# Designing a minibinder for a YrhB domain-containing protein

The target is a YrhB domain-containing protein from Bradyrhizobium.

Target sequence: MSPDQAMALAEAEVMNIGIACGDDLALVSEQTLEVAEGWVFFYNTREYIETGNSSSRLAGNGPILVDRAGCVHHLPTATSWEDALAQFRKSSI

Starting binder: RSELIKALLEEGEKLETDEEAKAFLKKLLDEGFSDDEIYLIALQIAVKIDRKQNGPGRVSPQAKQEFSEHVRKLREQGDNELAEVEEEAFAELQ

Predicted starting complex, target first:
């Protein structure tokens, strides 16, 4: 799976989230991270991303992982989401 | 127990970085807090740190959904007093 294919899947998922919540959401593509499991995509409202207007900005929205098999996962909103959760539960990474 | 959660939330307000939050939450795990208790605290810390780093922001629909889900699990486990403390603290995040 390519980074571009993963991004398309993340964009579709973020659009679905926005439809469900009544928000216009977009990827913050410059923040995308590649990890061993795939790609981590961050998002917020399009208005915030494009204008910096914080009135619509989201706080506590977890990122989206698209794994290398093409499965989309909603990661929890906690700070240090990847490492903190892995260590909390089982001391496994 | 509820007083301990309130004190932990107050201590969590001092956290400014993901590294600080990670260390704090690890201490809670070592002290034997349940996954749901830790997650609810972590969720509130994440919102607070986000606001410190990025300015004002409304609590996301995902955070609200995750909060409700974990609070429901606390109630299923019989931890209704803790659920009420967490709900009061989360309402103040607004």
């Amino acid at each position: 799976m390519s980074p571009d294919q993963a991004m398309a899947l993340a964009e579709a998922e973020v659009m679905n989230i926005g439809i469900a919540c009544g928000d216009d959401l977009a990827l913050v593509s410059e923040q995308t991270l590649e990890v061993a499991e795939g790609w981590v995509f961050f998002y917020n409202t399009r208005e915030y991303i494009e204008t910096g207007n914080s009135s619509s900005r989201l706080a506590g929205n977890g990122p989206i992982l698209v794994d290398r098999a093409g499965c989309v996962h909603h990661l929890p909103t906690a700070t240090s989401w990847e490492d903190a959760l892995a260590q909390f539960r089982k001391s496994s990474i | 127990r509820s007083e301990l959660i309130k004190a932990l939330l107050e201590e969590g307000e001092k956290l400014e970085t993901d590294e600080e939050a990670k260390a704090f939450l690890k201490k809670l795990l070592d002290e034997g807090f349940s996954d749901d208790e830790i997650y609810l605290i972590a969720l509130q810390i994440a919102v607070k740190i986000d606001r410190k780093q990025n300015g004002p922001g409304r609590v996301s629909p995902q955070a609200k959904q995750e909060f409700s889900e974990h609070v429901r699990k606390l109630r299923e486990q019989g931890d209704n007093e803790l659920a009420e403390v967490e709900e009061e603290a989360f309402a103040e995040l607004q």

All structures and outcomes here are computed predictions, with no binding measurements behind them.

## Helices 2 and 3 and the neighboring loop

Problem: Binder Leu43 has no steady contact, and Ala46 rests on target Ala78. What do L43I and A46Q do in helix 3?

Solution: The modelled interaction gets stronger. Gln46 lies against target Thr77 and Trp81, while Ile43 grazes Thr77. Glutamine's reach may help, though neither mutation is tested alone. This mutant becomes the parent sequence, which is replaced only when a mutant comes out ahead.

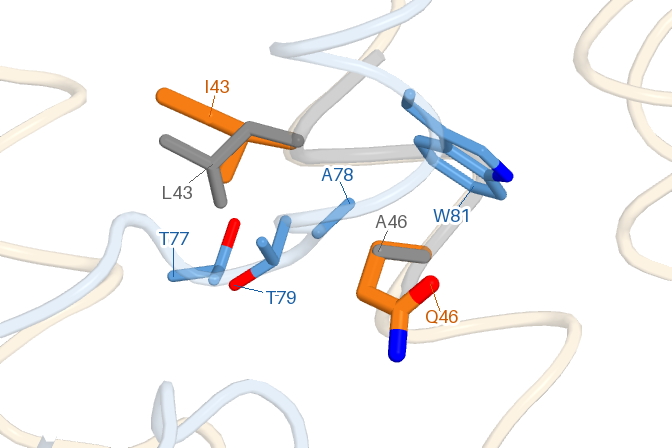
A46Q and L43I near target Thr77, Ala78 and Trp81, with old side chains gray, new ones orange and target residues blue. Only one of the repeated predictions is pictured each time, with dashes for its possible hydrogen bonds; the discussion ignores those that don't recur across predictions.

Problem: Binder Lys26 touches target Phe88, and the Gly55 backbone hydrogen-bonds to target Arg57. How do K26Q and G55Q fare?

Solution: The calculation strongly disfavors them and finds no reliable bound arrangement. The loop may need glycine's backbone freedom, but K26Q could also contribute.

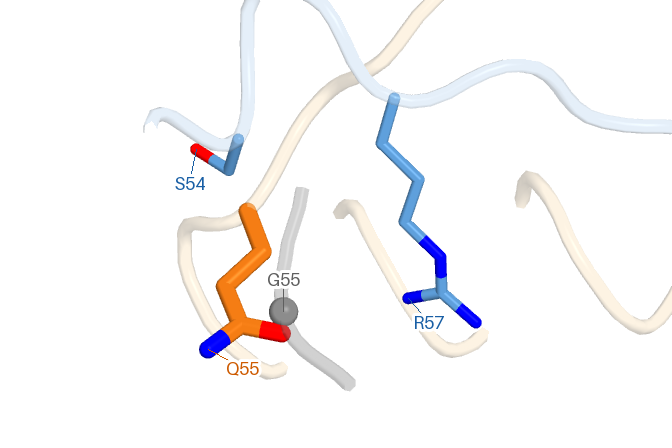
G55Q beside target Ser54 and Arg57.

Problem: In helix 2, binder Ala21 meets target Trp81, and Leu29 meets target Leu85, Phe88 and Arg89. What follows from A21G and L29P?

Solution: This is a poorer predicted binder. Neither new residue holds a steady contact. Lost packing is a plausible cause, and both glycine and proline tend to destabilize helices.

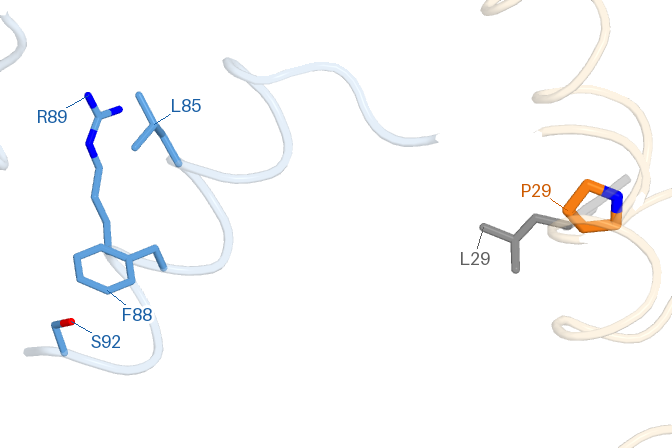
L29P with target Leu85, Phe88 and Arg89.

Problem: Binder Tyr39 leans on target Glu82, Gly57 brushes target Arg57 and Ala59, and Ala63 brushes target Gly60 and Thr77. What do Y39S, G57A and A63S change?

Solution: The mutant comes out behind in the prediction. Ala57 packs more closely and Ser63 hydrogen-bonds to both its target neighbors, while Ser39 only grazes target Ala78. Binder Leu25, Lys26 and Leu29 lose contacts, which may outweigh the gains.

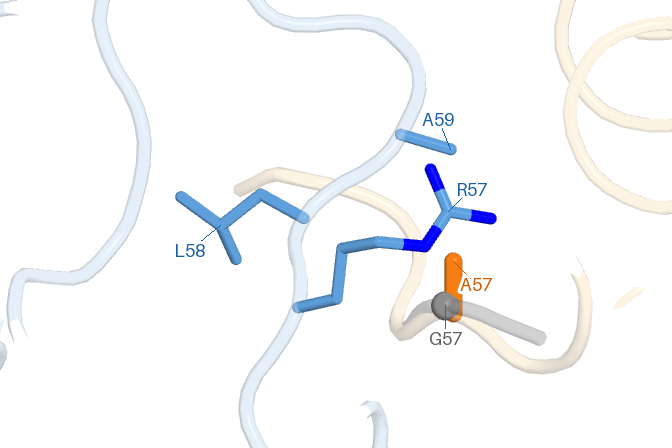
G57A beside target Arg57, Leu58 and Ala59.

## Around target Arg57 and Asp23

Problem: Binder Ile45 touches target Trp81, while Asp50 forms a salt bridge with target Arg57 and touches Ala59. Do I45M and D50N matter?

Solution: Predicted binding is essentially unchanged, so the parent sequence stays. Both new residues retain the packing, and Asn50 hydrogen-bonds to target Arg57. A neutral partner of aspartate's size apparently can serve here.

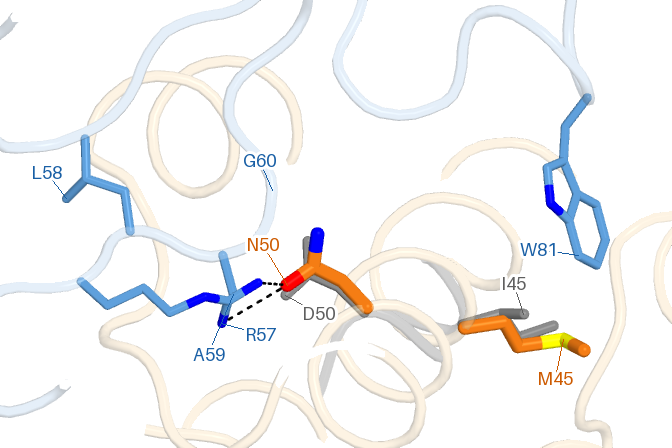
D50N and I45M with target Arg57, Ala59 and Trp81.

Problem: Binder Leu25, Lys26 and Asp50 meet target Trp81, Phe88 and Arg57, respectively. Binder Arg58 makes a salt bridge to target Asp23 and hydrogen bonds to the target backbone. What about L25F, K26E, D50A and R58Y?

Solution: The set is computed to be highly unfavorable, and the binder cannot be placed with confidence. Removing two salt bridges is a likely cause, though the four effects cannot be separated.

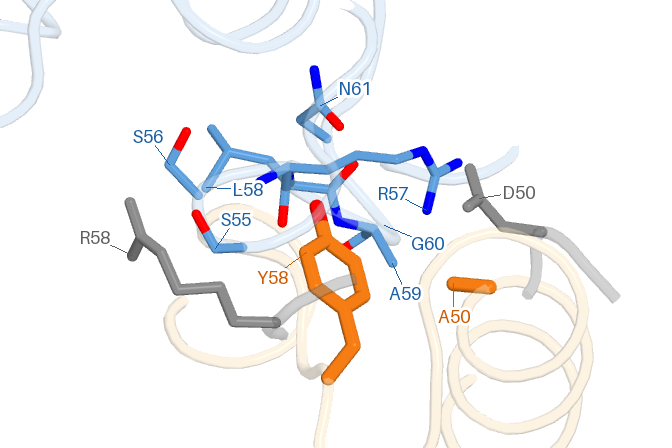
R58Y and D50A, overlaid on the parent's pose, near target Arg57, Leu58 and Ala59.

Problem: Binder Leu29 and Ile38 both touch target Leu85, Arg58 pairs with target Asp23, and Glu66 lies on target Pro76 and Thr77. How do L29V, I38D, R58K and E66Q perform?

Solution: They give a much poorer predicted binder, with no dependable docking. Lysine keeps the charge but may miss arginine's hydrogen-bond geometry, and Asp38 puts a charge where nonpolar packing was. Either might hurt.

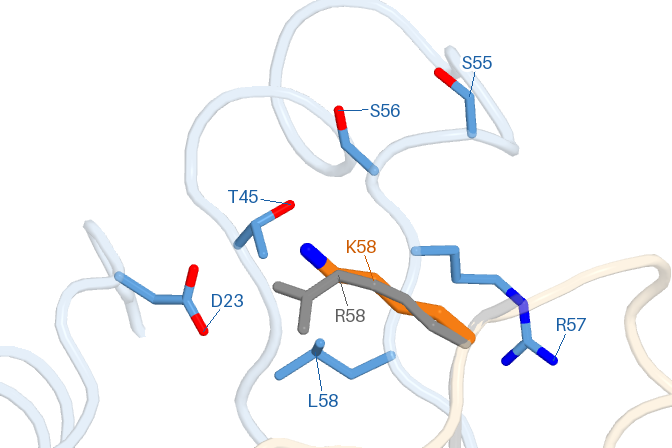
R58K near target Asp23, Ser56 and Leu58.

Problem: Binder Gly55 bonds through its backbone to target Arg57, and Pro61 sits against target Cys21 and Leu58. What happens with G55K and P61L?

Solution: The modelled interaction gets far weaker, leaving the complex uncertain. Glycine and proline may shape the loop and the start of helix 4, although neither is changed alone.

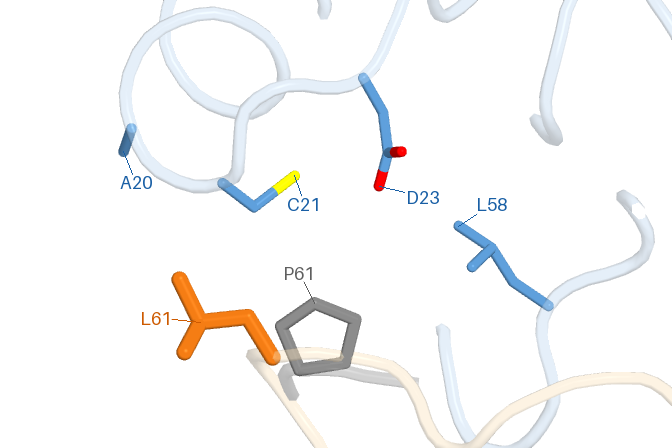
P61L beside target Cys21, Asp23 and Leu58.

## Around target Gly60 and Thr77

Problem: Binder Ala42 touches target Trp81, Lys48 has no steady partner, Arg51 grazes target Ala59, and Ala63 grazes target Gly60 and Thr77. What results from A42G, K48L, R51F and A63S?

Solution: The mutant is favored by the calculation and becomes the parent sequence. Phe51 rests on target Ala59, and Ser63 hydrogen-bonds to the backbone of target Gly60. Gly42 skims target Thr77 and Ala78, while Leu48 has no steady contact. Helix 2 loses contacts at Leu25, Lys26 and Leu29 but gains them at Asp18 and Lys22. The new packing and hydrogen bond may help, but A63S also appeared in a disfavored mutant, so its context seems important.

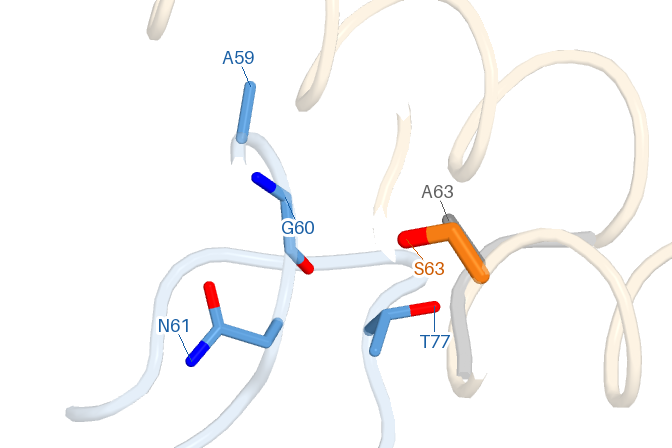
A63S near target Gly60 and Thr77.

Problem: Binder Gly42 skims target Thr77 and Ala78. The target backbone takes hydrogen bonds from binder Ser60 (at Ala59 and Asn61), Gln62 (at Gly62 and Leu75) and Ser63 (at Gly60). What do G42R, S60V, Q62R and S63T do?

Solution: The mutant falls far behind in the prediction, without a trustworthy binding mode. Valine lacks serine's hydroxyl, and the added bulk may crowd a closely fitted polar site.

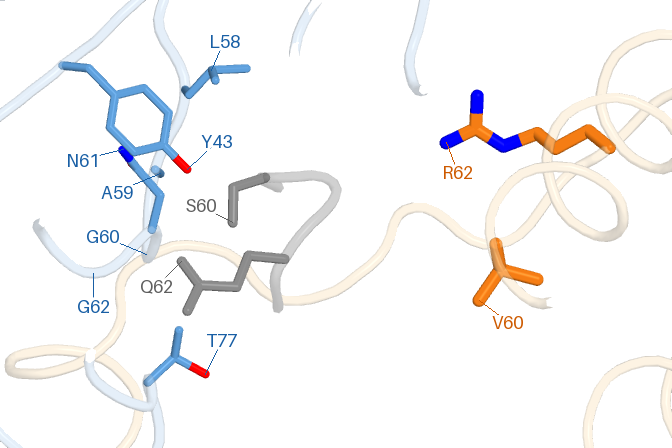
Q62R and S60V, overlaid on the parent's pose, near target Ala59, Asn61, Gly62 and Thr77.

Problem: Binder Asp18 touches target Ser80 near the like-charged Glu82, Leu25 grazes target Ala78 and Thr79, and Glu66 hydrogen-bonds to target Thr77. How do D18E, L25F and E66Y fare?

Solution: They are strongly disfavored by the calculation, and no convincing complex emerges. Tyrosine probably cannot reproduce glutamate's bonds to both the backbone and side chain of target Thr77, though the other mutations may share the blame.

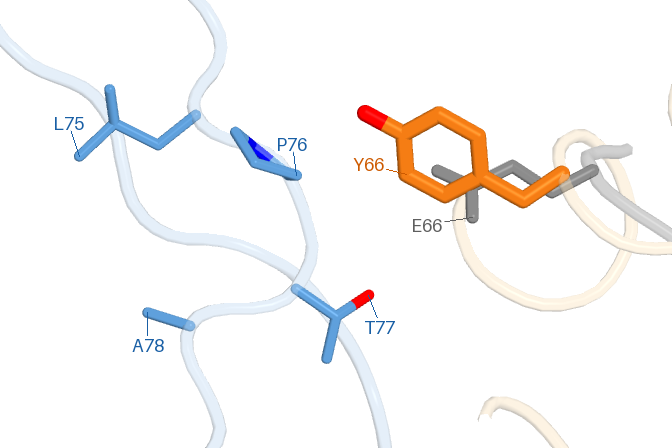
E66Y beside target Pro76 and Thr77.

Problem: Binder Tyr39 now rests on target Ala78, while Asp50 pairs with target Arg57 and contacts Ala59 and Gly60. What is the effect of Y39S and D50E?

Solution: The modelled interaction gets much weaker. Ser39 only brushes target Ala78. Glu50 keeps aspartate's contacts, yet binder Gly55 and Pro56 lose their backbone hydrogen bonds to target Arg57. The longer acid may shift that arginine relative to the loop, although D50E is not tested alone.

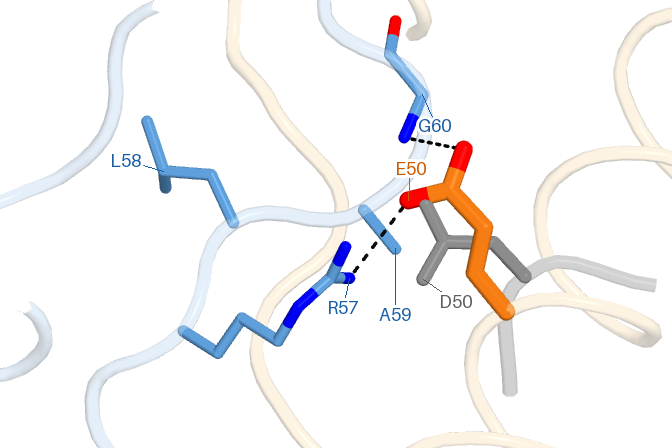
D50E with target Arg57, Ala59 and Gly60.

Problem: Binder Pro56 touches target Ser54 and bonds through its backbone to target Arg57, while Ser63 bonds to target Gly60. What follows from P56A and S63D?

Solution: The pair is computed to be very unfavorable, with the binder's position unresolved. Charged aspartate cannot donate a side-chain hydrogen bond as serine can, and losing proline may loosen the loop.

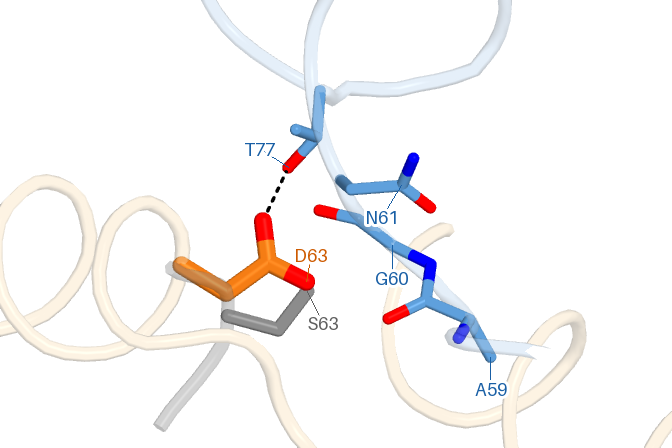
S63D near target Gly60, Asn61 and Thr77.

Problem: Binder Tyr39 meets target Ala78, Asp50 pairs with target Arg57, and Ser60 bonds to target Ala59 and Asn61. What about Y39R, D50E and S60N?

Solution: This is a far poorer predicted binder, lacking a reliable placement. Both mutants with Glu50 and both that replace Ser60 fare badly, suggesting little room for larger side chains at these sites.

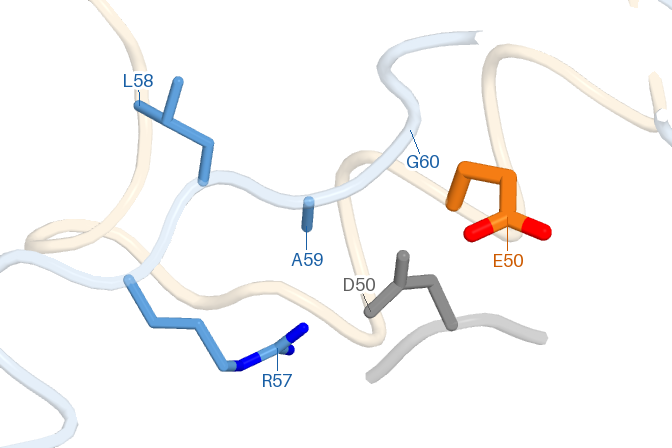
D50E, overlaid on the parent's pose, beside target Arg57, Ala59 and Gly60.

## The binder loop and outlying helices

Problem: Binder Tyr39 lies on target Ala78, Gly57 grazes target Ser54 and Arg57, and Glu86 in helix 5 has no steady contact. How do Y39S, G57A and E86F perform?

Solution: The mutant comes out ahead in the prediction and becomes the parent sequence. Ala57 nestles against target Arg57 and Ala59, and binder Ser60 gains hydrogen bonds to the target backbone at Ala59 and Gly60. Ser39 brushes target Ala78. A snugger loop may help, but Y39S and G57A were disfavored alongside A63S in an earlier parent. Phe86 has no steady contact, and the contacts do not fully explain the reversal.

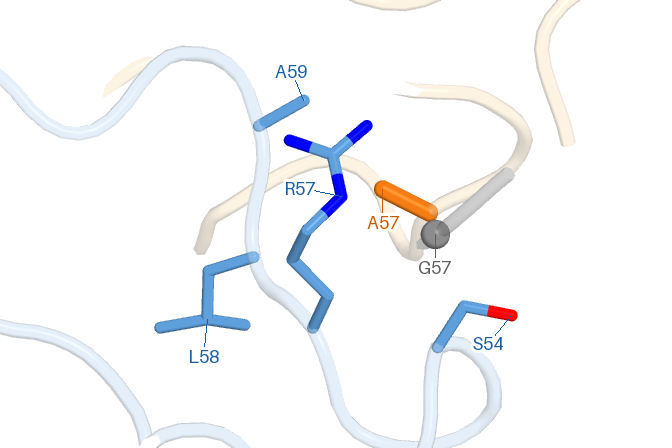
G57A with target Ser54, Arg57 and Ala59.

Problem: Binder Leu8 and Glu10, in helix 1, have no steady target partners. Do L8I and E10K matter?

Solution: The prediction is about level, and the parent sequence is kept. Neither new residue engages the target, which probably explains the indifference.

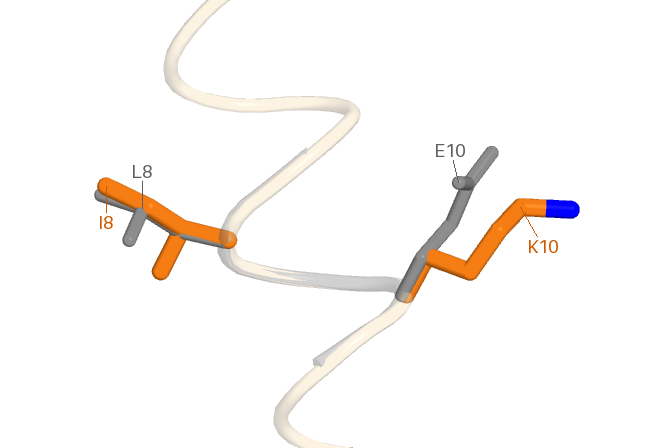
L8I and E10K, with no target residue near enough to draw.

## What this target wants from a binder

The best design is a far better predicted binder than the start. It carries Y39S, A42G, L43I, A46Q, K48L, R51F, G57A, A63S and E86F.

Final sequence: RSELIKALLEEGEKLETDEEAKAFLKKLLDEGFSDDEISLIGIQIQVLIDFKQNGPARVSPQSKQEFSEHVRKLREQGDNELAEVFEEAFAELQ

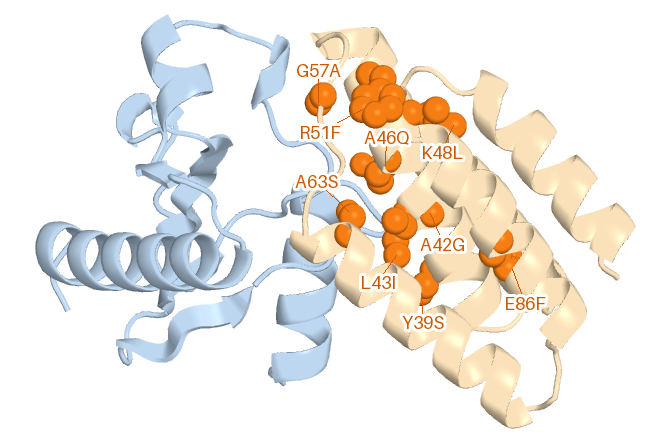
The final complex, with the target pale blue, the binder pale orange and side chains that differ from the start as orange spheres.

The predictions favor a binder loop that follows the target backbone from Arg57 to Asn61. On the binder, that means Gly55 and Pro56 for backbone hydrogen bonds, a small Ala57 for packing, Arg58 to pair with target Asp23, a compact hydroxyl at Ser60, and Pro61 against target Cys21. Binder position 50 suits a short partner for target Arg57, either aspartate or asparagine.

In helix 4, the predictions favor polar Gln62, Ser63 and Glu66, which hydrogen-bond around target Gly60 and Thr77. Binder Ile43, Gln46 and Phe51 add packing on target Ala78, Thr79 and Ala59, respectively, and binder Lys22 pairs with target Asp83.

The calculations disfavor mutants that lengthen binder Asp50, replace Gly55, Arg58, Ser60 or Glu66, put a charge at position 63, or add helix breakers to helix 2. Because every mutant combines changes, these preferences for individual positions remain inferences.